Client: The target is a cytochrome b561 domain-containing protein from Bacteroidota.

Target sequence: MLITQRVLWGQKGLLRPIIQLNTANREKELKVRRAMLVAHQVLGFITLGGMAGQGITGSQLYKGNARNYDIHENLATAVNISYGATAAMSLFTPPPLINRDKKLSAIRLHKWLAVVHMAGMIATNVLAENGPRSLHRAAAITTFTSFGAAIISIKF

Starting minibinder: SPEIKKRIKKLKKKVKKAGKENGKFVIAMEFMEDLDEAEDMDDEDAEELLDDIEDEFEYLFVYEYNQ

Backbone model:
């Protein structure tokens, strides 16, 4: 069980005064969990596509087109929103019935790649305004590749 | 181990019955997925998972309904 899930859905979680821990509610929570994880996957692919568009529009800025700057900025906002929604769907979903620690597995690799792309996403946004452009691009590439690798890690 | 495989089979029947009788089909499906994974584990890991499944099953279907 992730810490975020324990805080919300654990026996003494913030949601339990309103959503009592009983068998009927666990049944409903597991339905919600399945739906949220499907949404997480779909939003992940949308976000990856948006990140690819960010790379394309970012490279086009050196050709002096002011329209490409506005497109890049607007797409950055959309990508940040879809990225946040993607993360929220897995972080705040109800937990599974049986919480197990898995050794080296696709899920563990996915979680480590998530640390990388979350840190990279923060760095990309910070460096967009006040950092060297080379560091901004390096952070964006790191974020894109680690995010894509995280998607692939679950698929295998 | 034949003993572990027999335990898994008995627990699968128990889970299917409880899910059907109580209208808890998603819970039963989640248990069935874990039981399928247990078939591929070594005996030590399988026993630990089966113990966890049995404990959760008792909480959801036996003790909670009796409280």
């Amino acid at each position: 069980m992730l810490i975020t899930q324990r805080v919300l859905w654990g026996q003494k979680g913030l949601l339990r005064p309103i959503i009592q821990l009983n068998t009927a509610n666990r049944e409903k929570e597991l339905k919600v969990r399945r739906a949220m994880l499907v949404a997480h996957q779909v939003l992940g692919f949308i976000t990856l596509g948006g990140m690819a568009g960010q790379g394309i529009t970012g490279s086009q800025l050196y050709k002096g087109n002011a329209r490409n700057y506005d497109i890049h900025e607007n797409l950055a906002t959309a990508v940040n929103i879809s990225y946040g929604a993607t993360a929220a769907m897995s972080l705040f979903t109800p937990p599974p019935l049986i919480n197990r620690d898995k050794k080296l597995s696709a899920i563990r690799l996915h979680k480590w790649l998530a640390v990388v792309h979350m840190a990279g996403m923060i760095a990309t946004n910070v460096l967009a305004e006040n950092g060297p452009r080379s560091l901004h691009r390096a952070a964006a590439i790191t974020t894109f590749t680690s995010f894509g690798a995280a998607i692939i890690s679950i698929k295998f | 181990s034949p003993e572990i495989k027999k335990r898994i089979k008995k627990l699968k029947k128990k889970v299917k019955k409880a899910g059907k009788e109580n209208g808890k089909f998603v819970i039963a499906m989640e248990f069935m997925e874990d039981l399928d994974e247990a078939e591929d584990m070594d005996d030590e890991d399988a026993e630990e998972l089966l113990d966890d499944i049995e404990d959760e099953f008792e909480y959801l279907f036996v003790y909670e309904y009796n409280q």

Consultant: All structures and binding effects here are computed estimates that would need confirming by experiment.

Client: The first mutant has D52L, Y59M and Y65F. Binder Asp52 packs on target Ile98, while Tyr59 and Tyr65 graze target Leu21 and Thr23. Does predicted binding survive intact?

Consultant: No, it weakens sharply, and no reliable complex emerges. These modest contacts don't explain so large a loss.

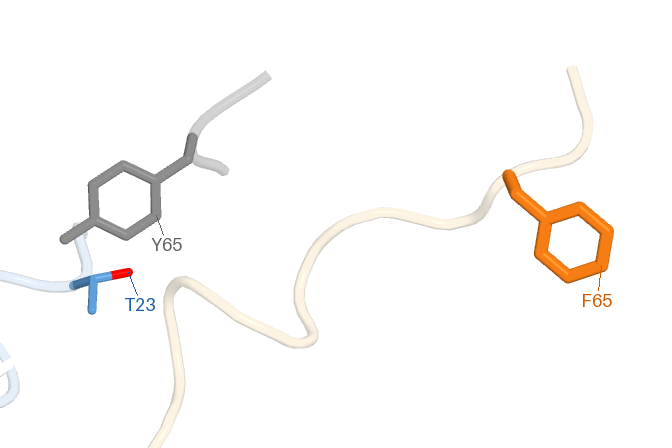
Y65F overlaid on the earlier pose near target Thr23, with the old side chain gray, the new orange and the target blue. In every panel, a dashed line is a polar contact in that particular model; the text goes by what most predictions agree on, which may be fewer bonds.

Client: Take I27K, F31Y, E56L and Y59L. Ile27 touches target Glu27 and Leu97, Phe31 also meets Leu97, Glu56 meets target Ile98, and Tyr59 grazes Leu21. Is this a worse binder than the baseline?

Consultant: Yes, far worse in the prediction, with no dependable pose. Adding charge and polarity against greasy Leu97 may be costly, though no mutation is isolated.

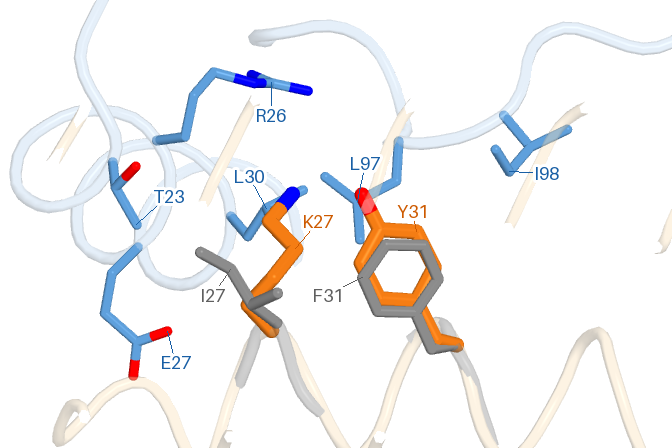
I27K and F31Y overlaid on the earlier pose, near target Glu27, Leu30 and Leu97.

Client: Met29 lies against target Arg34; Asp34 packs on target Ile98 and pairs with target Arg100. Do M29Q and D34Y weaken binding?

Consultant: Yes, greatly, by the prediction, and the binder's placement becomes uncertain. Either substitution, or their combination, could be responsible.

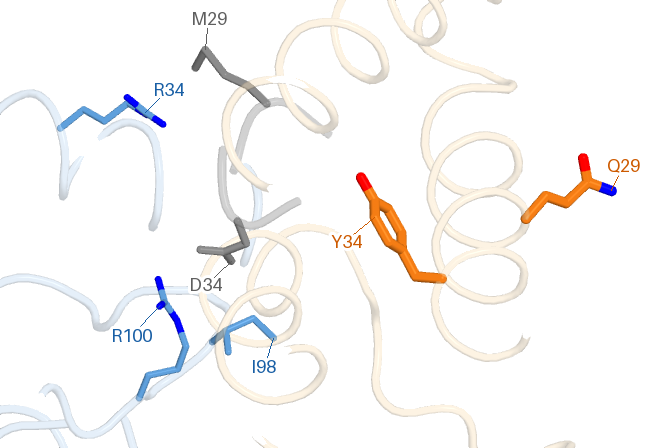
M29Q and D34Y overlaid on the earlier pose, near target Arg34, Ile98 and Arg100.

Client: Glu56 rests on target Ile98. Leu60 packs on target Thr23 and Arg26, with a backbone hydrogen bond to Thr23. Are E56D and L60K predicted to strengthen or weaken binding?

Consultant: To weaken it severely, leaving no trustworthy pose. Lysine may be unwelcome beside positive Arg26, and aspartate offers less carbon for packing.

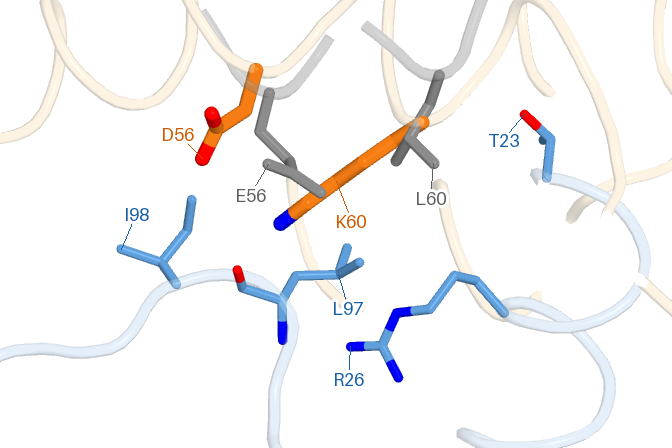
L60K and E56D overlaid on the earlier pose, near target Thr23, Arg26 and Ile98.

Client: Lys24 touches target Thr23 and Glu27, and Leu60 sits on Thr23 and Arg26. Do K24S and L60F help or hurt?

Consultant: They are predicted to hurt badly, again without a credible pose. Position 60 may need leucine's shape as well as its greasiness, but both replacements come with another mutation.

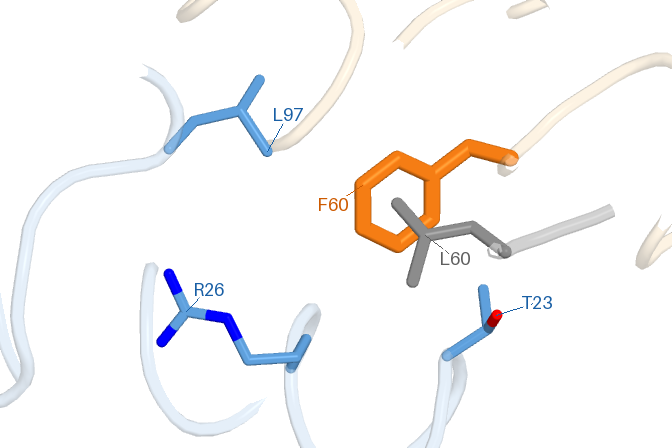
L60F near target Thr23, Arg26 and Leu97.

Client: Val26 packs on target Glu27, Leu30 and Lys31, its backbone bonding to Glu27. Glu33 pairs with target Arg34. Does binding survive V26Y and E33D?

Consultant: Yes, predicted binding is about the same. Tyr26 keeps those contacts and reaches Arg34, and Asp33 keeps the salt bridge, so there seems to be room for a ring and a shorter acid. The baseline remains the starting design.

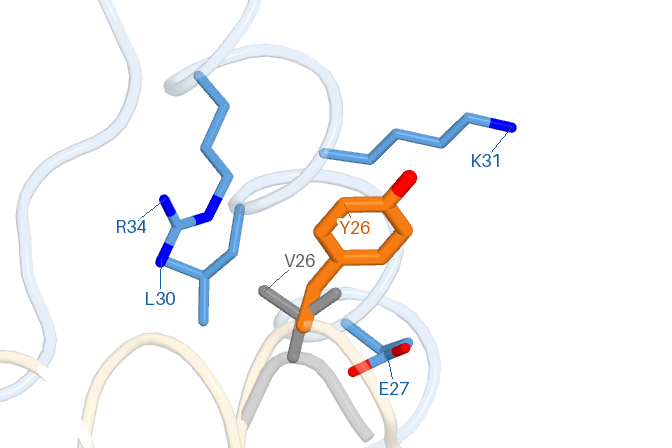
V26Y beside target Glu27, Leu30, Lys31 and Arg34.

Client: Next come K24T, F25P and E64L. Lys24 touches target Thr23 and Glu27, Phe25's backbone bonds to Glu27, and Glu64 touches target Asn22. Is this binder worse?

Consultant: No, it is predicted to bind better and becomes the baseline. Leu64 covers target Leu21 as well as Asn22, while binder Glu56 and Leu60 gain target Leu97. Thr24 keeps only Glu27 and Pro25 loses the hydrogen bond, so the added nonpolar packing plausibly outweighs those losses.

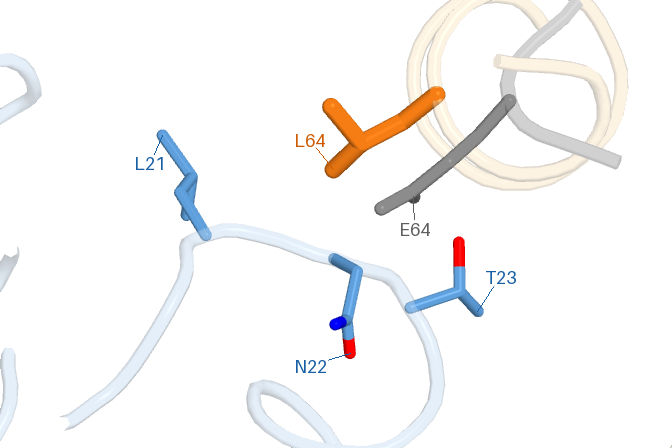
E64L beside target Leu21, Asn22 and Thr23.

Client: Thr24 touches target Glu27, Val26 meets Glu27, Leu30 and Lys31, Met29 meets Arg34, and Leu49 meets Arg100. Do T24N, V26K, M29Q and L49W weaken binding?

Consultant: Yes, predicted binding collapses, with no convincing pose. Lys26 might be repelled by target Lys31, and tryptophan might crowd Arg100. M29Q has now appeared in two heavy losses, which is suggestive but unproven.

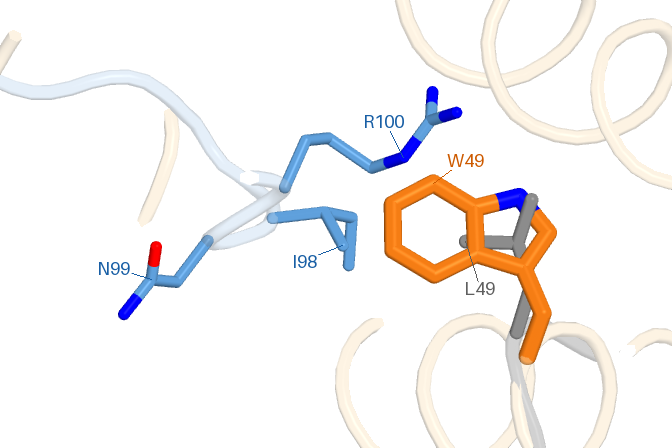
L49W overlaid on the earlier pose, near target Ile98, Asn99 and Arg100.

Client: Consider I27L, D45Y, L49K and Y65Q. Ile27 packs on target Arg26, Glu27 and Leu97, and Leu49 on Arg100. Asp45 has no steady partner, and Tyr65 grazes Thr23. Stronger or weaker?

Consultant: Predicted to be weaker. Leu27 trades Arg26 and Leu97 for target Leu30, and Lys49 leaves Arg100, perhaps through repulsion. Binder Asp52 and Ile53 also lose target Ile98, suggesting a loosened grip on that loop.

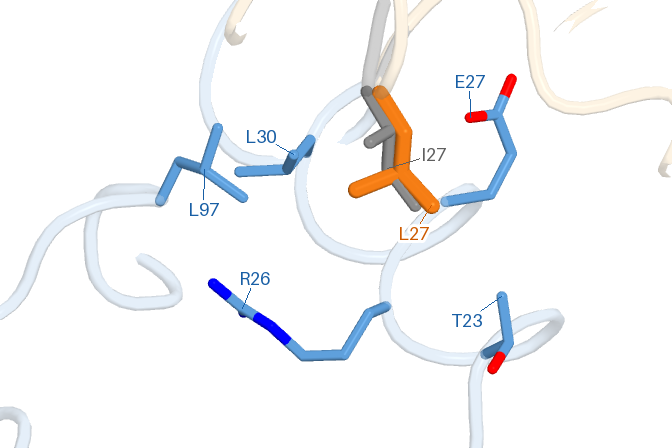
I27L near target Arg26, Glu27, Leu30 and Leu97.

Client: Asp34 and Glu37 both pair with target Arg100, Asp34 also touches Ile98, and Phe61 packs on Thr23. Do D34V, E37Q and F61S help or hurt?

Consultant: They hurt, according to the prediction. Val34 still packs and Gln37 hydrogen-bonds to Arg100, but both salt bridges go, and Ser61 loses Thr23. Binder Glu30 picks up Arg100, apparently without making up the difference.

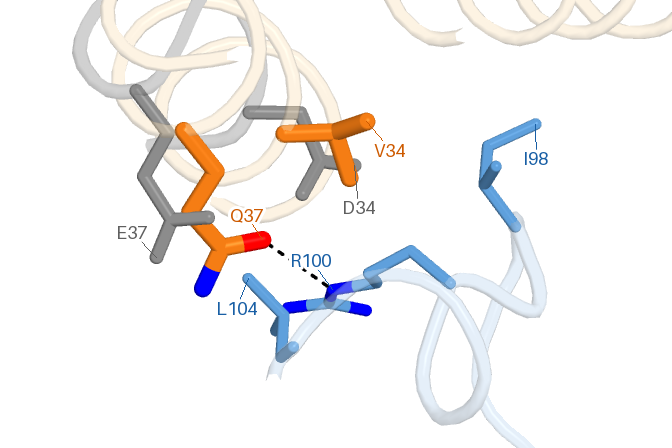
D34V and E37Q beside target Ile98, Arg100 and Leu104.

Client: Phe31 packs on target Leu97, Leu49 on Arg100, and Leu64 on Leu21 and Asn22. Does binding survive F31M, L49F and L64Y intact?

Consultant: No, it is expected to weaken. Met31 keeps Leu97, Phe49 shifts to target Ile98, and Tyr64 adds a hydrogen bond to Leu21's backbone. However, binder Ile27 loses Leu97 and Phe61 loses Thr23, which may cost more than the new bond earns.

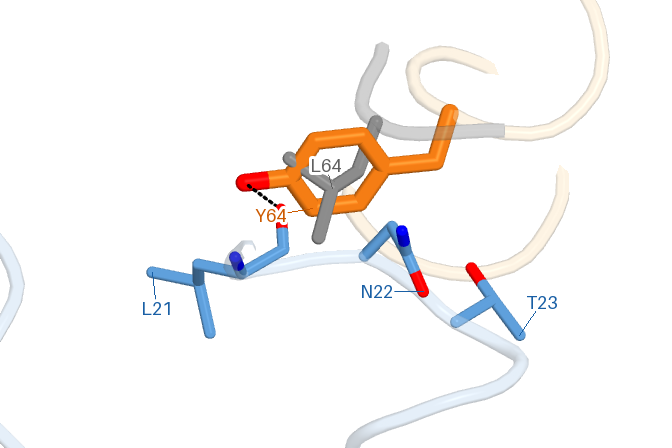
L64Y beside target Leu21, Asn22 and Thr23.

Client: Now E30A, E37K and D52N. Glu30 packs on target Leu30 and Leu97 and pairs with Arg34, Glu37 pairs with Arg100, and Asp52 touches Ile98. Is this binder worse than the baseline?

Consultant: Yes, it is predicted to bind worse. Ala30 keeps only Leu97, Asn52 hardly reaches Ile98, and Lys37 has no steady partner. Binder Asp34 loses its Arg100 salt bridge too, so reversing the charge near that arginine is a likely cause.

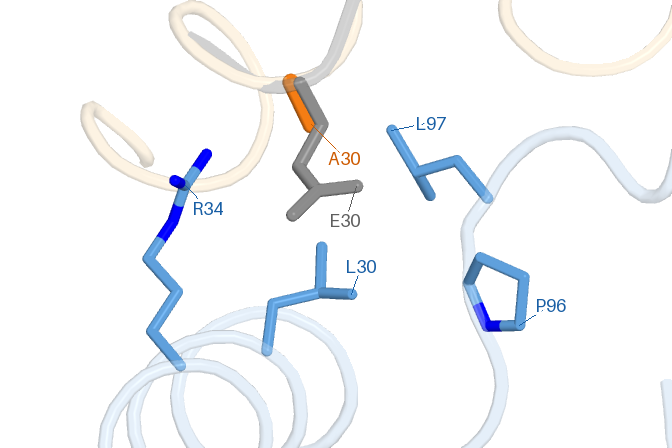
E30A near target Leu30, Arg34, Pro96 and Leu97.

Client: Val26 sits on target Glu27, Leu30 and Lys31, and Tyr65 grazes Thr23. Do V26Y and Y65P weaken binding?

Consultant: No, they are predicted to strengthen it, and both join the baseline. Tyr26 reaches target Arg34, Pro65 makes a backbone-to-backbone hydrogen bond with Thr23, and binder Glu48 pairs with target Lys103. Proline may steady the tail, since the earlier V26Y mutant was neutral, though its background differed.

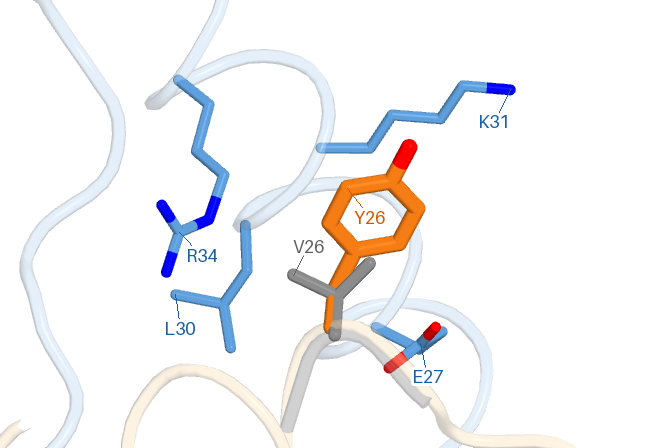
V26Y near target Glu27, Leu30, Lys31 and Arg34.

Client: Glu37 pairs with target Arg100, Phe61 packs on Thr23, and Ser1 and Asp40 have no steady contact. Are S1G, E37D, D40E and F61Y predicted to strengthen or weaken binding?

Consultant: To strengthen it, so all four enter the baseline. Asp37 keeps the salt bridge and Tyr61 the packing, while Gly1 and Glu40 remain without partners. The contacts don't explain the gain.

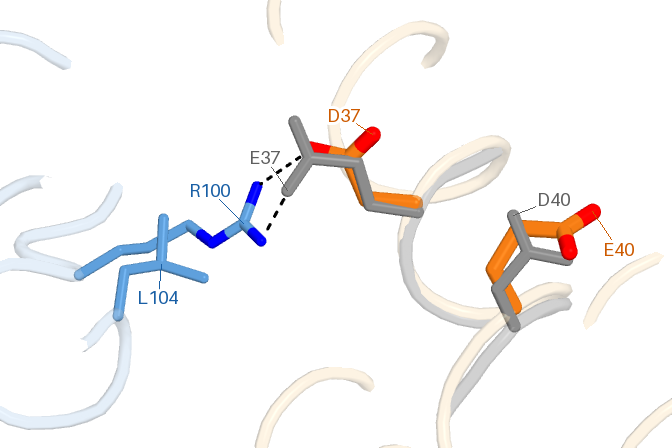
E37D and D40E with target Arg100 and Leu104.

Client: Glu30 meets target Leu30, Leu97 and Arg34, while Met41 grazes Arg100. Do E30A and M41Y help or hurt?

Consultant: Neither; predicted binding holds, and the baseline stands. Ala30 keeps only Leu97, while Tyr41 hydrogen-bonds to Arg100. Either that compensates or Glu30's salt bridge is dispensable.

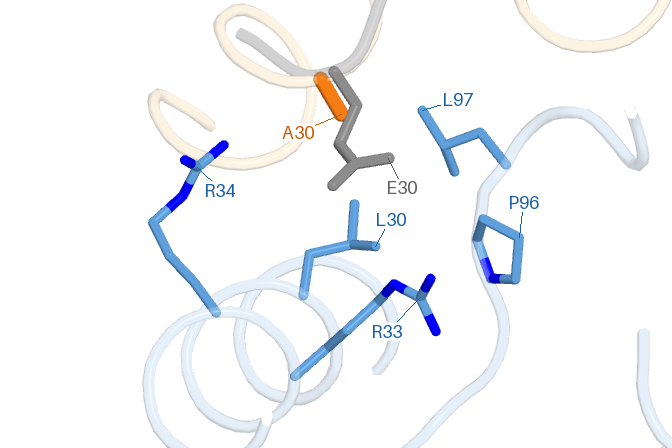
E30A with target Leu30, Arg34 and Leu97.

Client: Asp34 touches target Ile98 and pairs with Arg100, Glu56 packs on Leu97 and Ile98, and Glu44 has no steady partner. Does binding survive D34Y, E44D and E56T?

Consultant: Yes, it is predicted to stay about level, so the baseline is kept. Thr56 retains both contacts. Tyr34 packs on Ile98 and Arg100 and hydrogen-bonds to Ile98's backbone, perhaps replacing the salt bridge. That further implicates M29Q in the earlier M29Q and D34Y loss, although the backgrounds differ.

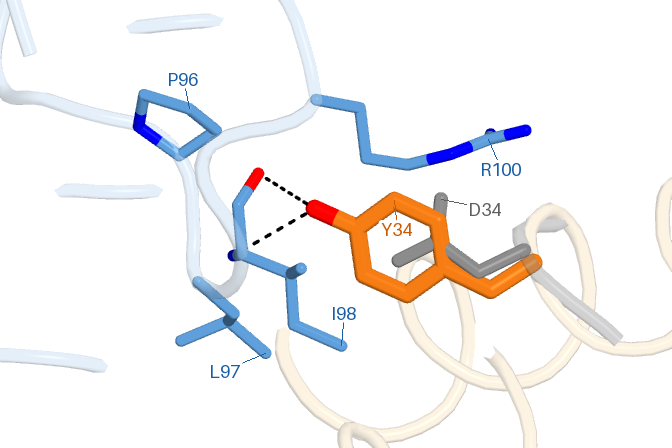
D34Y near target Pro96, Leu97, Ile98 and Arg100.

Client: Which design is best overall?

Consultant: The one carrying S1G, K24T, F25P, V26Y, E37D, D40E, F61Y, E64L and Y65P, with a confidently modelled interface and far better predicted binding than the start.

Final sequence: GPEIKKRIKKLKKKVKKAGKENGTPYIAMEFMEDLDDAEEMDDEDAEELLDDIEDEFEYLYVYLPNQ

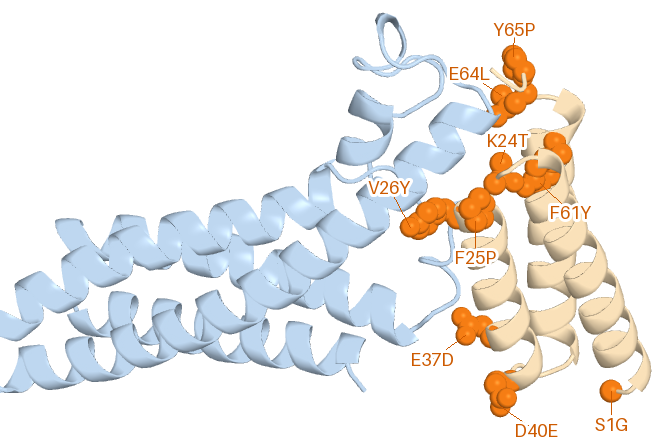
The final complex, with the target pale blue, the binder pale orange and the changed side chains as orange spheres.

Client: What does this target want from a binder?

Consultant: The predictions favor nonpolar packing flanked by acids. Binder Ile27, Phe31, Ile53 and Leu60 cover target Leu97 and Ile98, while binder Met29 and Leu49 lie against target Arg34 and Arg100. Acids at binder 33 and 37 suit those arginines; those at 30 and 34 appear replaceable when other contacts form.

Around target residues 21 to 31, they favor binder Tyr26, a ring at 61, Leu64 and Pro65, along with backbone hydrogen bonds to target Thr23 and Glu27. They argue against lysine at binder 26, 27, 37, 49 or 60, glutamine at 29, and large rings at 49 or 60, although each of these appears only alongside other mutations.